Changing a nanobody against phosphoribosyl-ATP pyrophosphatase

The target, phosphoribosyl-ATP pyrophosphatase: MTSSSTILQRLTQTIEARKSADPAHSYIAKLLSSNEDKVLKKIAEEAAETIMACKDNDREQIIYETADLWFHCLIMLARHDISPEAILSELERREGVSGIEEKLSRSQNQPEPTKAE

The starting nanobody, numbered sequentially along its chain: QVQLQESGGGLVQAGGSLRLSCAASGNYFEYLEYGWYRQAPGKEREFVAGIYKDDTNYADSVKGRFTISRDNAKNTVYLQMNSLKPEDTAVYYCAAISLYTLKPYWGQGTQVTVSS

The predicted pose of the binder on its target:
């Protein structure tokens, strides 16, 4: 990484700053402090909007709704004190475990001449 | 950059109604929470109402009397003010706030005066 902060780090800081804000004055603070069903409902709604954008074959709308869905997921994670880096680490773990298992399987069954990487 | 222009203020008798408008220029509306704030002479600016998409919030002092709404085709946010009281007298400001950076943008304000 060539930057001192990533977009995920900056968004995390923004969301954390709203944990102490008045929920009557801030959408993010409202989602952080109210009944959790409120943010969970928003996630379901944004997922439906993403689906509709895909059915419309609208590239700009797909990007917009997917970003909005992801942002609401970040708010949900913040309610549980889970950083987005934890999600990235889990995905990296799945990538490494699959690769390790594939390599072990190849060495047990003799090298295949046609597959690389 | 977002620019906001309020209109619709004026003088009205107690019990009356006014509708404020806030026209937003530029292509930034999809990432912004919009709101109305007010400042009476000698007081701090206070929150009145906010809207993000179809999610709305109101200060307790205006619930049931004021309604915030938006028209995405016109990039305009409205504040319908009913059952006005002299205590509602203030300069009303439109604001837009980025959900992603929390950077605020402010209009110049419009005067609302409610006479007894």
């Amino acid at each position: 990484m060539t930057s001192s902060s990533t977009i995920l780090q900056r968004l995390t800081q923004t969301i954390e700053a709203r944990k102490s804000a008045d929920p009557a004055h801030s959408y993010i603070a409202k989602l952080l402090s109210s009944n959790e069903d409120k943010v969970l409902k928003k996630i379901a709604e944004e997922a439906a909007e993403t689906i509709m954008a895909c059915k419309d074959n609208d590239r700009e709308q797909i990007i917009y709704e997917t970003a909005d869905l992801w942002f609401h997921c970040l708010i949900m994670l913040a309610r549980h004190d889970i950083s987005p880096e934890a999600i990235l680490s889990e995905l990296e773990r799945r990538e490494g475990v699959s690769g390790i298992e594939e390599k072990l399987s190849r060495s047990q069954n003799q090298p295949e001449p046609t597959k690389a990487e | 950059q977002v620019q906001l222009q309020e209109s619709g203020g004026g003088l009205v008798q107690a019990g009356g109604s006014l509708r404020l408008s806030c026209a937003a220029s530029g292509n930034y509306f999809e990432y912004l929470e919009y709101g109305w704030y007010r400042q009476a002479p000698g007081k701090e600016r206070e929150f009145v109402a906010g809207i993000y998409k179809d999610d709305t919030n109101y200060a307790d002092s205006v619930k049931g009397r004021f309604t915030i709404s938006r028209d995405n085709a016109k990039n305009t946010v409205y504040l319908q003010m009913n059952s006005l009281k002299p205590e509602d007298t203030a300069v009303y400001y439109c604001a837009a706030i980025s959900l992603y950076t929390l950077k605020p943008y402010w209009g110049q304000g419009t005067q609302v005066t409610v006479s007894s």

All structures and outcomes described here were predicted by computer, and none was measured.

Design 1. Introducing K53R, T56E and N57W into CDR2 of the starting nanobody was predicted to raise binding. Lys53 had formed salt bridges with the target's Glu46 and Asp68; arginine, with its broader charged group, also reached Glu65 and packed on Tyr64. Trp57 traded asparagine's hydrogen bond to target Lys30 for packing against Lys30 and Tyr27. Glu56 made no lasting contact, and the binder's Asp55 lost its salt bridge to Lys30 but gained packing on Lys42. Credit could not be divided among the changes, and together they became the template.

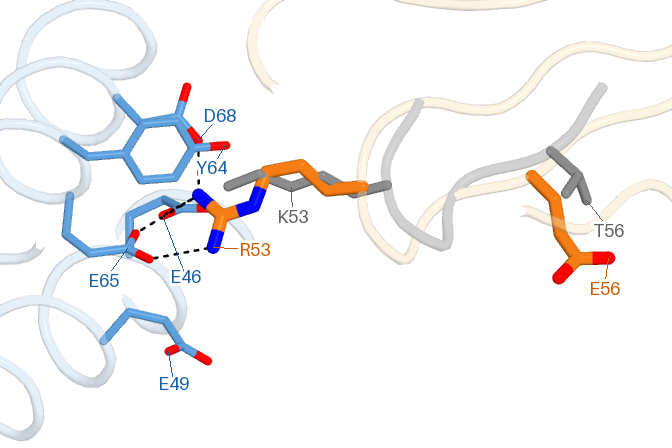
K53R and T56E with target Glu46, Glu49, Tyr64, Glu65 and Asp68, showing old side chains in gray, new ones in orange and target residues in blue. The close-ups each come from a single predicted structure, whose polar contacts are dashed; the discussion ignores those that don't recur across predictions.

Design 2. The CDR3 changes T101N and P104E gave a probably better binder, according to the prediction. Asn101 only grazed the target's Thr14, as threonine had, and neither residue at position 104 held a contact. The contacts did not explain the gain. Both changes were carried into the template.

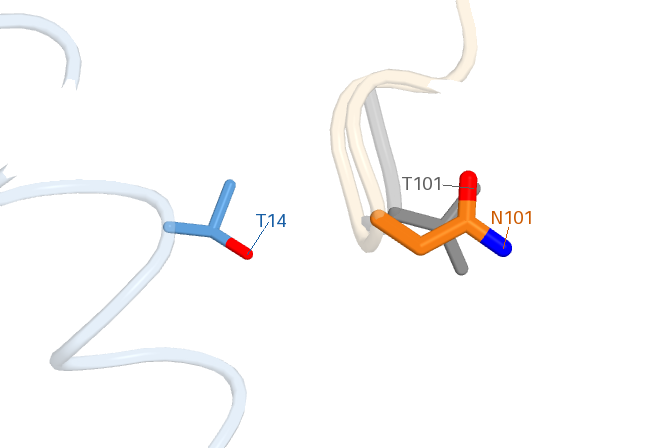
T101N beside target Thr14.

Design 3. With Y31R and W57N made, recognition of the target was expected to deteriorate. In CDR1, Arg31 packed on target Tyr64 as tyrosine had. Asn57 kept a hydrogen bond that tryptophan made to the target's Ala24 backbone, but lost the packing on Tyr27 and Lys30. The binder's Arg53 and Asp55 also lost packing, suggesting a looser CDR2 without the large ring. The template was kept.

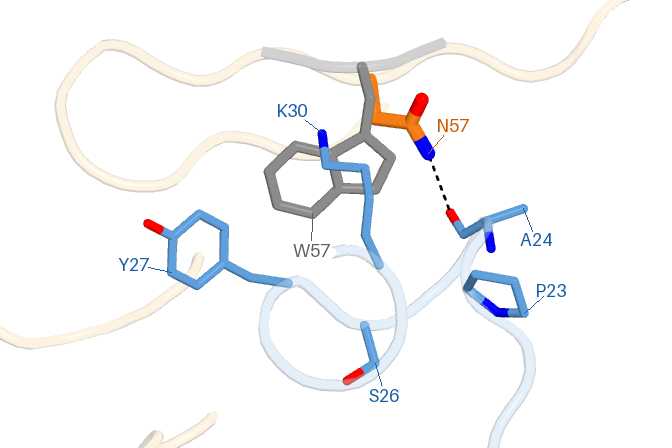
W57N among target Pro23, Ala24, Ser26, Tyr27 and Lys30.

Design 4. Introducing Y52L and Y100I was predicted to lower binding sharply, and no reliable complex emerged. In the template, CDR2's Tyr52 packed on target Tyr27 and hydrogen-bonded to Asp68. CDR3's Tyr100 lay against target Leu11 and Phe71, with its backbone bonded to Thr14. Both replacements remained hydrophobic but lacked a ring and a hydroxyl, so greasiness alone appeared insufficient at one or both sites. Neither was adopted.

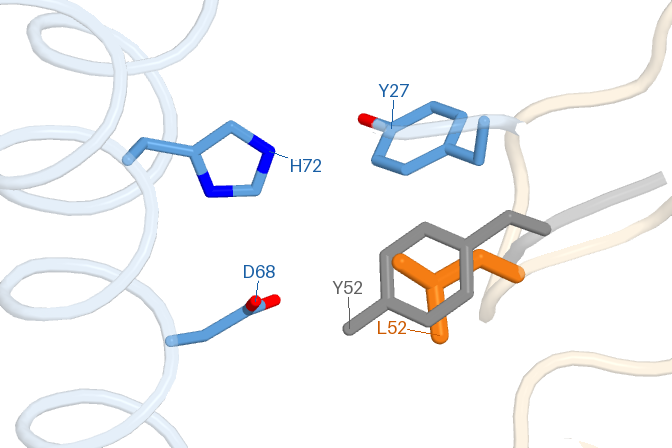
Y52L with target Tyr27, Asp68 and His72.

Design 5. The changes Y31S, D55G and Y100S made a far worse binder in the prediction, with an uncertain placement on the target. Serine was probably too small to replace the tyrosines' packing on target Tyr64, Leu11 and Phe71. Glycine removed the side chain with which Asp55 touched target Tyr27 and paired with Lys42. Any of these losses could have mattered, and the template stood.

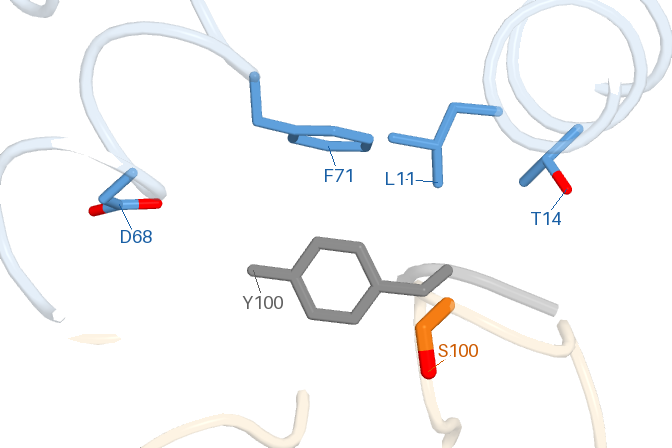
Y100S, laid onto the template's pose, with target Leu11, Thr14, Asp68 and Phe71.

Design 6. Once Y52Q, R53K and L102I were made, predicted recognition deteriorated greatly, leaving no dependable pose. Glutamine could form hydrogen bonds but offered no ring to target Tyr27. Isoleucine branched closer to the backbone than CDR3's Leu102, which had rested on target Thr14 and Arg18. Since Lys53 had served in the starting complex, the other changes seemed likelier causes. All were discarded.

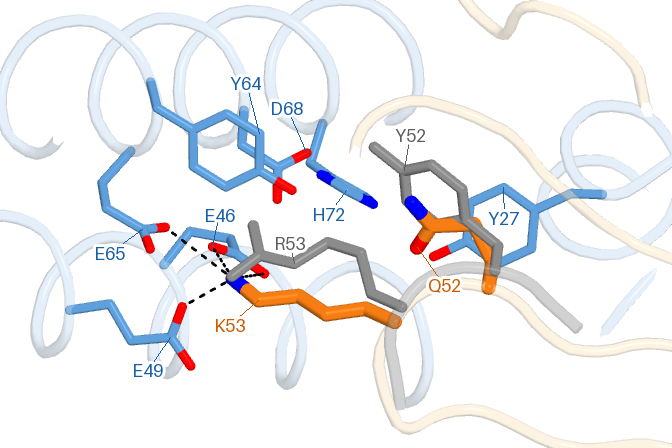
R53K and Y52Q with target Tyr27, Glu46, Glu49, Tyr64, Glu65, Asp68 and His72.

Design 7. Introducing Y52P, R53S and D55G was computed to weaken binding severely, and the nanobody could not be placed with confidence. These changes stripped CDR2 of the ring beside target Tyr27, the positive charge facing Glu46, Glu65 and Asp68, and the negative charge facing Lys42. Proline and glycine might also have reshaped the loop. The template remained.

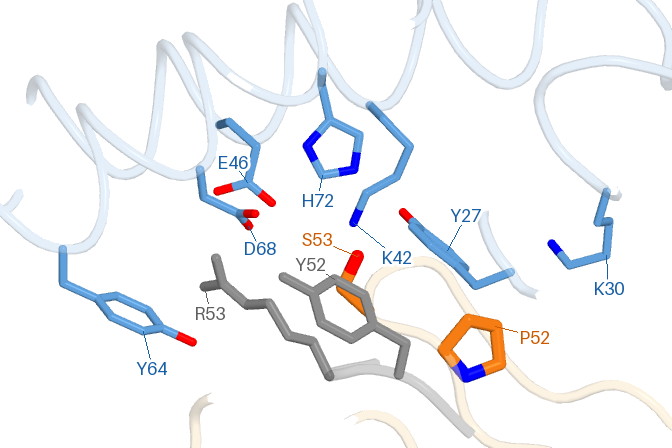
R53S and Y52P, laid onto the template's pose, with target Tyr27, Lys30, Lys42, Glu46, Tyr64, Asp68 and His72.

Design 8. The pair R53F and L102A was modelled as a much poorer binder, without a credible pose. Phenylalanine could in principle pack on target Tyr64, but it could not pair with the neighboring acids, whose burial without a partner would be costly. Alanine shortened the side chain that had reached target Thr14 and Arg18. The pair was dropped.

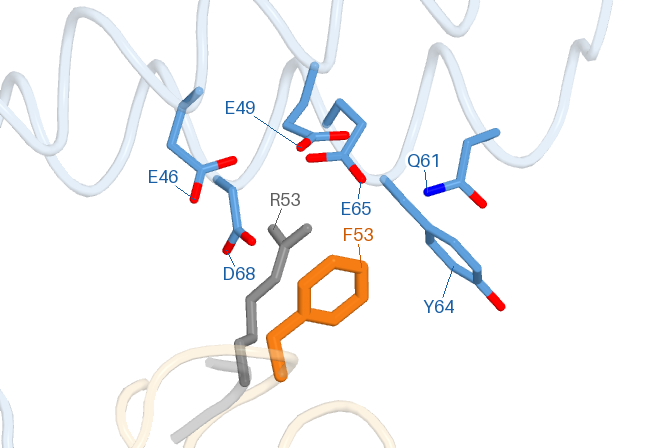
R53F with target Glu46, Glu49, Gln61, Tyr64, Glu65 and Asp68.

Design 9. With R53F and Y100L in place, recognition was expected to fall steeply, and no convincing complex formed. Arginine's salt bridges were again forfeited, while leucine removed the ring beside target Leu11 and Phe71. The result fitted a need for positive charge at binder position 53, although Y100L might have sufficed to cause it. The template was unchanged.

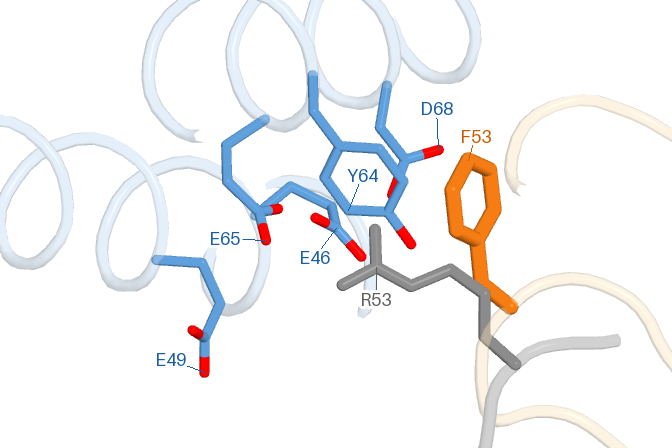
R53F beside target Glu46, Glu49, Tyr64, Glu65 and Asp68.

Design 10. Introducing Y52V, L99I and N101G was predicted to lower binding greatly, with the pose left unresolved. Valine was unlikely to span target Tyr27 and Asp68 as tyrosine had. CDR3's Leu99 had nestled among target Tyr27, Ile28 and Phe71, where isoleucine's different branching might fit less well. Asn101 had little contact to lose, though glycine could have loosened the loop. None was retained.

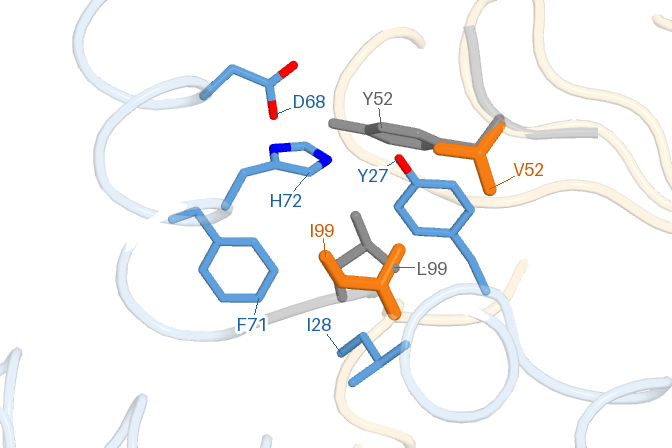
L99I and Y52V, laid onto the template's pose, with target Tyr27, Ile28, Asp68, Phe71 and His72.

Design 11. The changes W57N and Y100R yielded a far weaker predicted binder that lacked a trustworthy pose. W57N had still allowed a complex in design 3, so the larger fall pointed tentatively to Y100R. Arginine would bring a charge to the nonpolar surface of target Leu11 and Phe71. The template stayed.

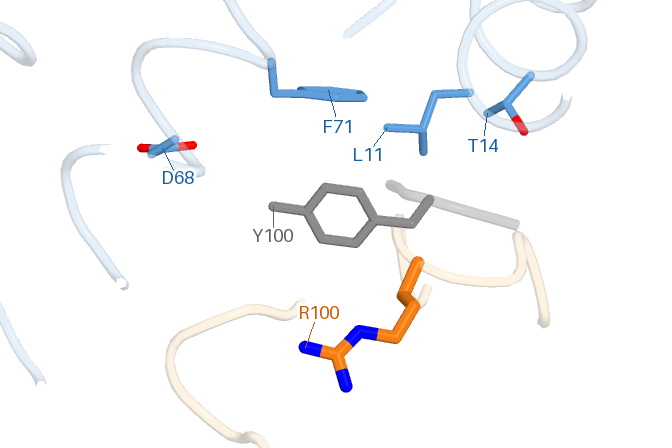
Y100R, laid onto the template's pose, with target Leu11, Thr14, Asp68 and Phe71.

Design 12. When Y31L, D55F and L102G were made, computed recognition deteriorated. Leu31 still packed on target Tyr64. Phe55 lay against target Tyr27, Lys30 and Lys38 but gave up the salt bridge to Lys42. The binder's Asp54 took over that bridge while coming close to the like-charged target Glu45. Gly102 lost target Thr14 and only brushed Arg18. The repulsion and lost packing plausibly outweighed the new contacts, and the template was kept.

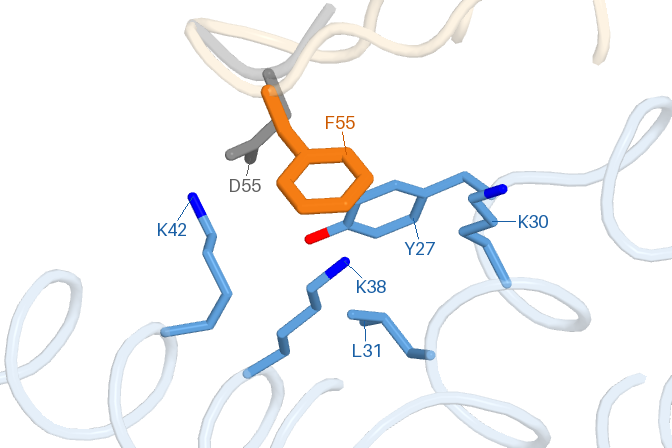
D55F with target Tyr27, Lys30, Leu31, Lys38 and Lys42.

Design 13. Introducing L99F and L102Y was predicted to reduce binding substantially. Phe99 touched the same target residues as leucine. Tyr102 left target Arg18, packed on Thr14 and Ala17, and hydrogen-bonded to the backbone of Gln13 and Thr14. The binder's Arg53 gained a hydrogen bond to Tyr64, but Tyr100 lost its backbone bond to Thr14. The larger rings may have displaced CDR3, and neither was adopted.

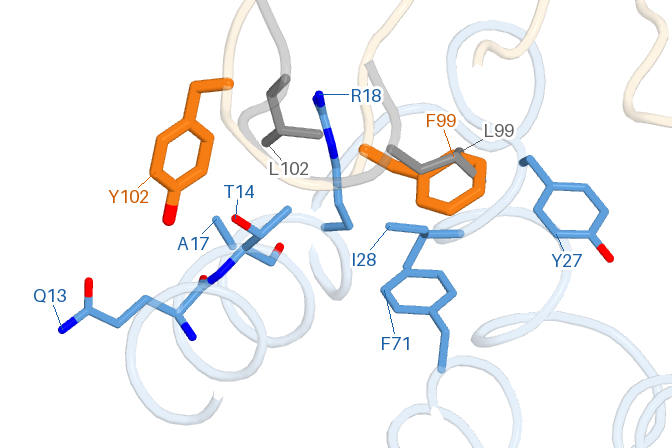
L99F and L102Y with target Gln13, Thr14, Ala17, Arg18, Tyr27, Ile28 and Phe71.

Design 14. The pair E33Y and Y52L came out as a much worse binder in the prediction, with no settled pose. CDR1's Glu33 had packed on target Ser26 and Tyr27 and accepted a hydrogen bond from the Tyr27 backbone, a role that bulky, uncharged tyrosine might fill poorly. Y52L again removed the ring and hydroxyl facing target Tyr27 and Asp68, so the effect of E33Y alone stayed unknown. The template stood.

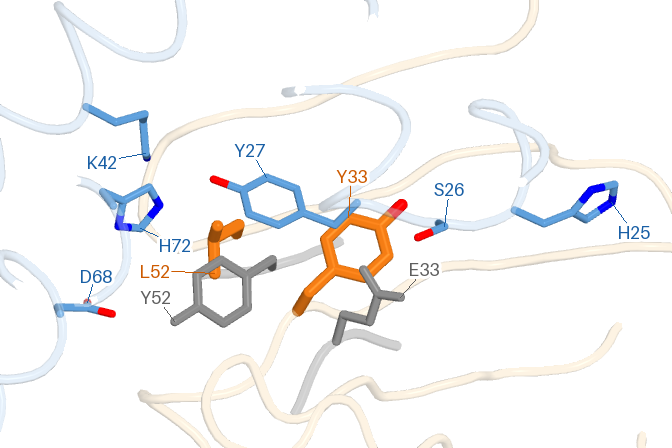
E33Y and Y52L with target His25, Ser26, Tyr27, Lys42, Asp68 and His72.

Design 15. With Y31F, L99F and L102N made, recognition was expected to deteriorate sharply. Phe31 kept the packing on target Tyr64. Asn102 hydrogen-bonded to target Thr14 and Arg18, and the binder's Tyr52 and Arg53 gained packing. However, the backbone bond to Thr14 passed from Tyr100 to Phe99, and Tyr100 lost target Phe71. Both designs containing L99F thus disturbed Tyr100, suggesting crowding that new hydrogen bonds did not repay. These changes were set aside.

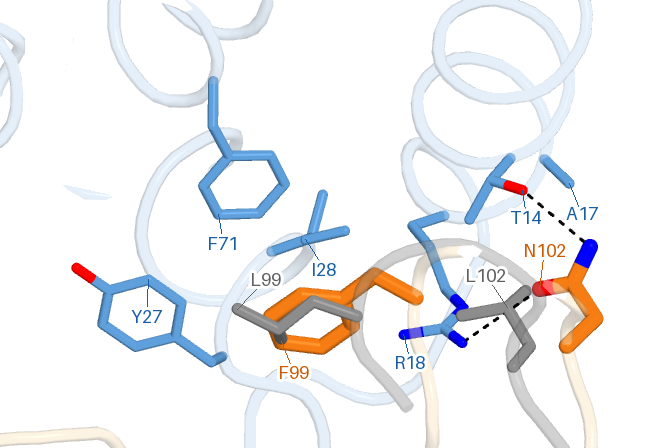
L99F and L102N with target Thr14, Ala17, Arg18, Tyr27, Ile28 and Phe71.

Design 16. Introducing Y31I and L32Y into CDR1 was predicted to raise binding. Ile31 only skimmed target Tyr64, on which tyrosine had packed, and position 32 had no stable contact before or after. The contacts offered no explanation, though an effect on loop shape was possible. Both changes joined the template.

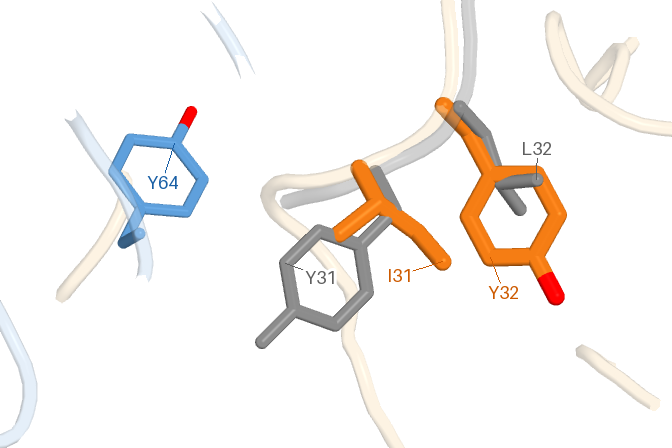
Y31I and L32Y with target Tyr64.

Design 16 was the best overall, combining Y31I, L32Y, K53R, T56E, N57W, T101N and P104E. It was predicted to bind far better than the starting nanobody, with moderate confidence in the modelled interface.

Its sequence: QVQLQESGGGLVQAGGSLRLSCAASGNYFEIYEYGWYRQAPGKEREFVAGIYRDDEWYADSVKGRFTISRDNAKNTVYLQMNSLKPEDTAVYYCAAISLYNLKEYWGQGTQVTVSS

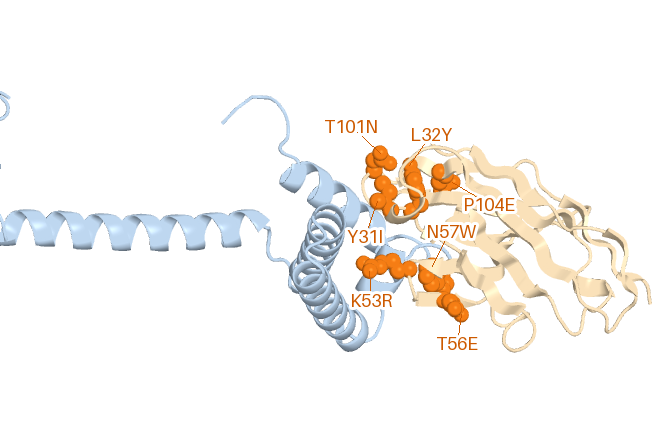
The whole final complex, with the target in pale blue, the binder in pale orange and side chains that differ from the start as orange spheres.

Because changes always came in groups, the preferences at single positions were inferences. In CDR2, the predictions favored tyrosine at 52 for target Tyr27 and Asp68, arginine at 53 for the acidic patch of Glu46, Glu65 and Asp68, aspartate at 55 for Lys42, and tryptophan at 57 for Ala24, Tyr27 and Lys30. In CDR3, they favored leucine at 99 and tyrosine at 100 against the hydrophobic surface of target Leu11, Tyr27, Ile28 and Phe71, and leucine at 102 against Thr14 and Arg18. The binder's Glu30, Glu33 and framework Phe47 completed the interface at target Tyr64, Tyr27 and the Ala24–His25 loop, respectively, while position 31 did not need a ring.

The predictions argued most strongly against replacing Tyr52 or Tyr100, since every design that did so lost a reliable pose. They also disfavored removing the charge at 53 or 55, enlarging Leu99, and exchanging Leu102, even for a residue that added hydrogen bonds.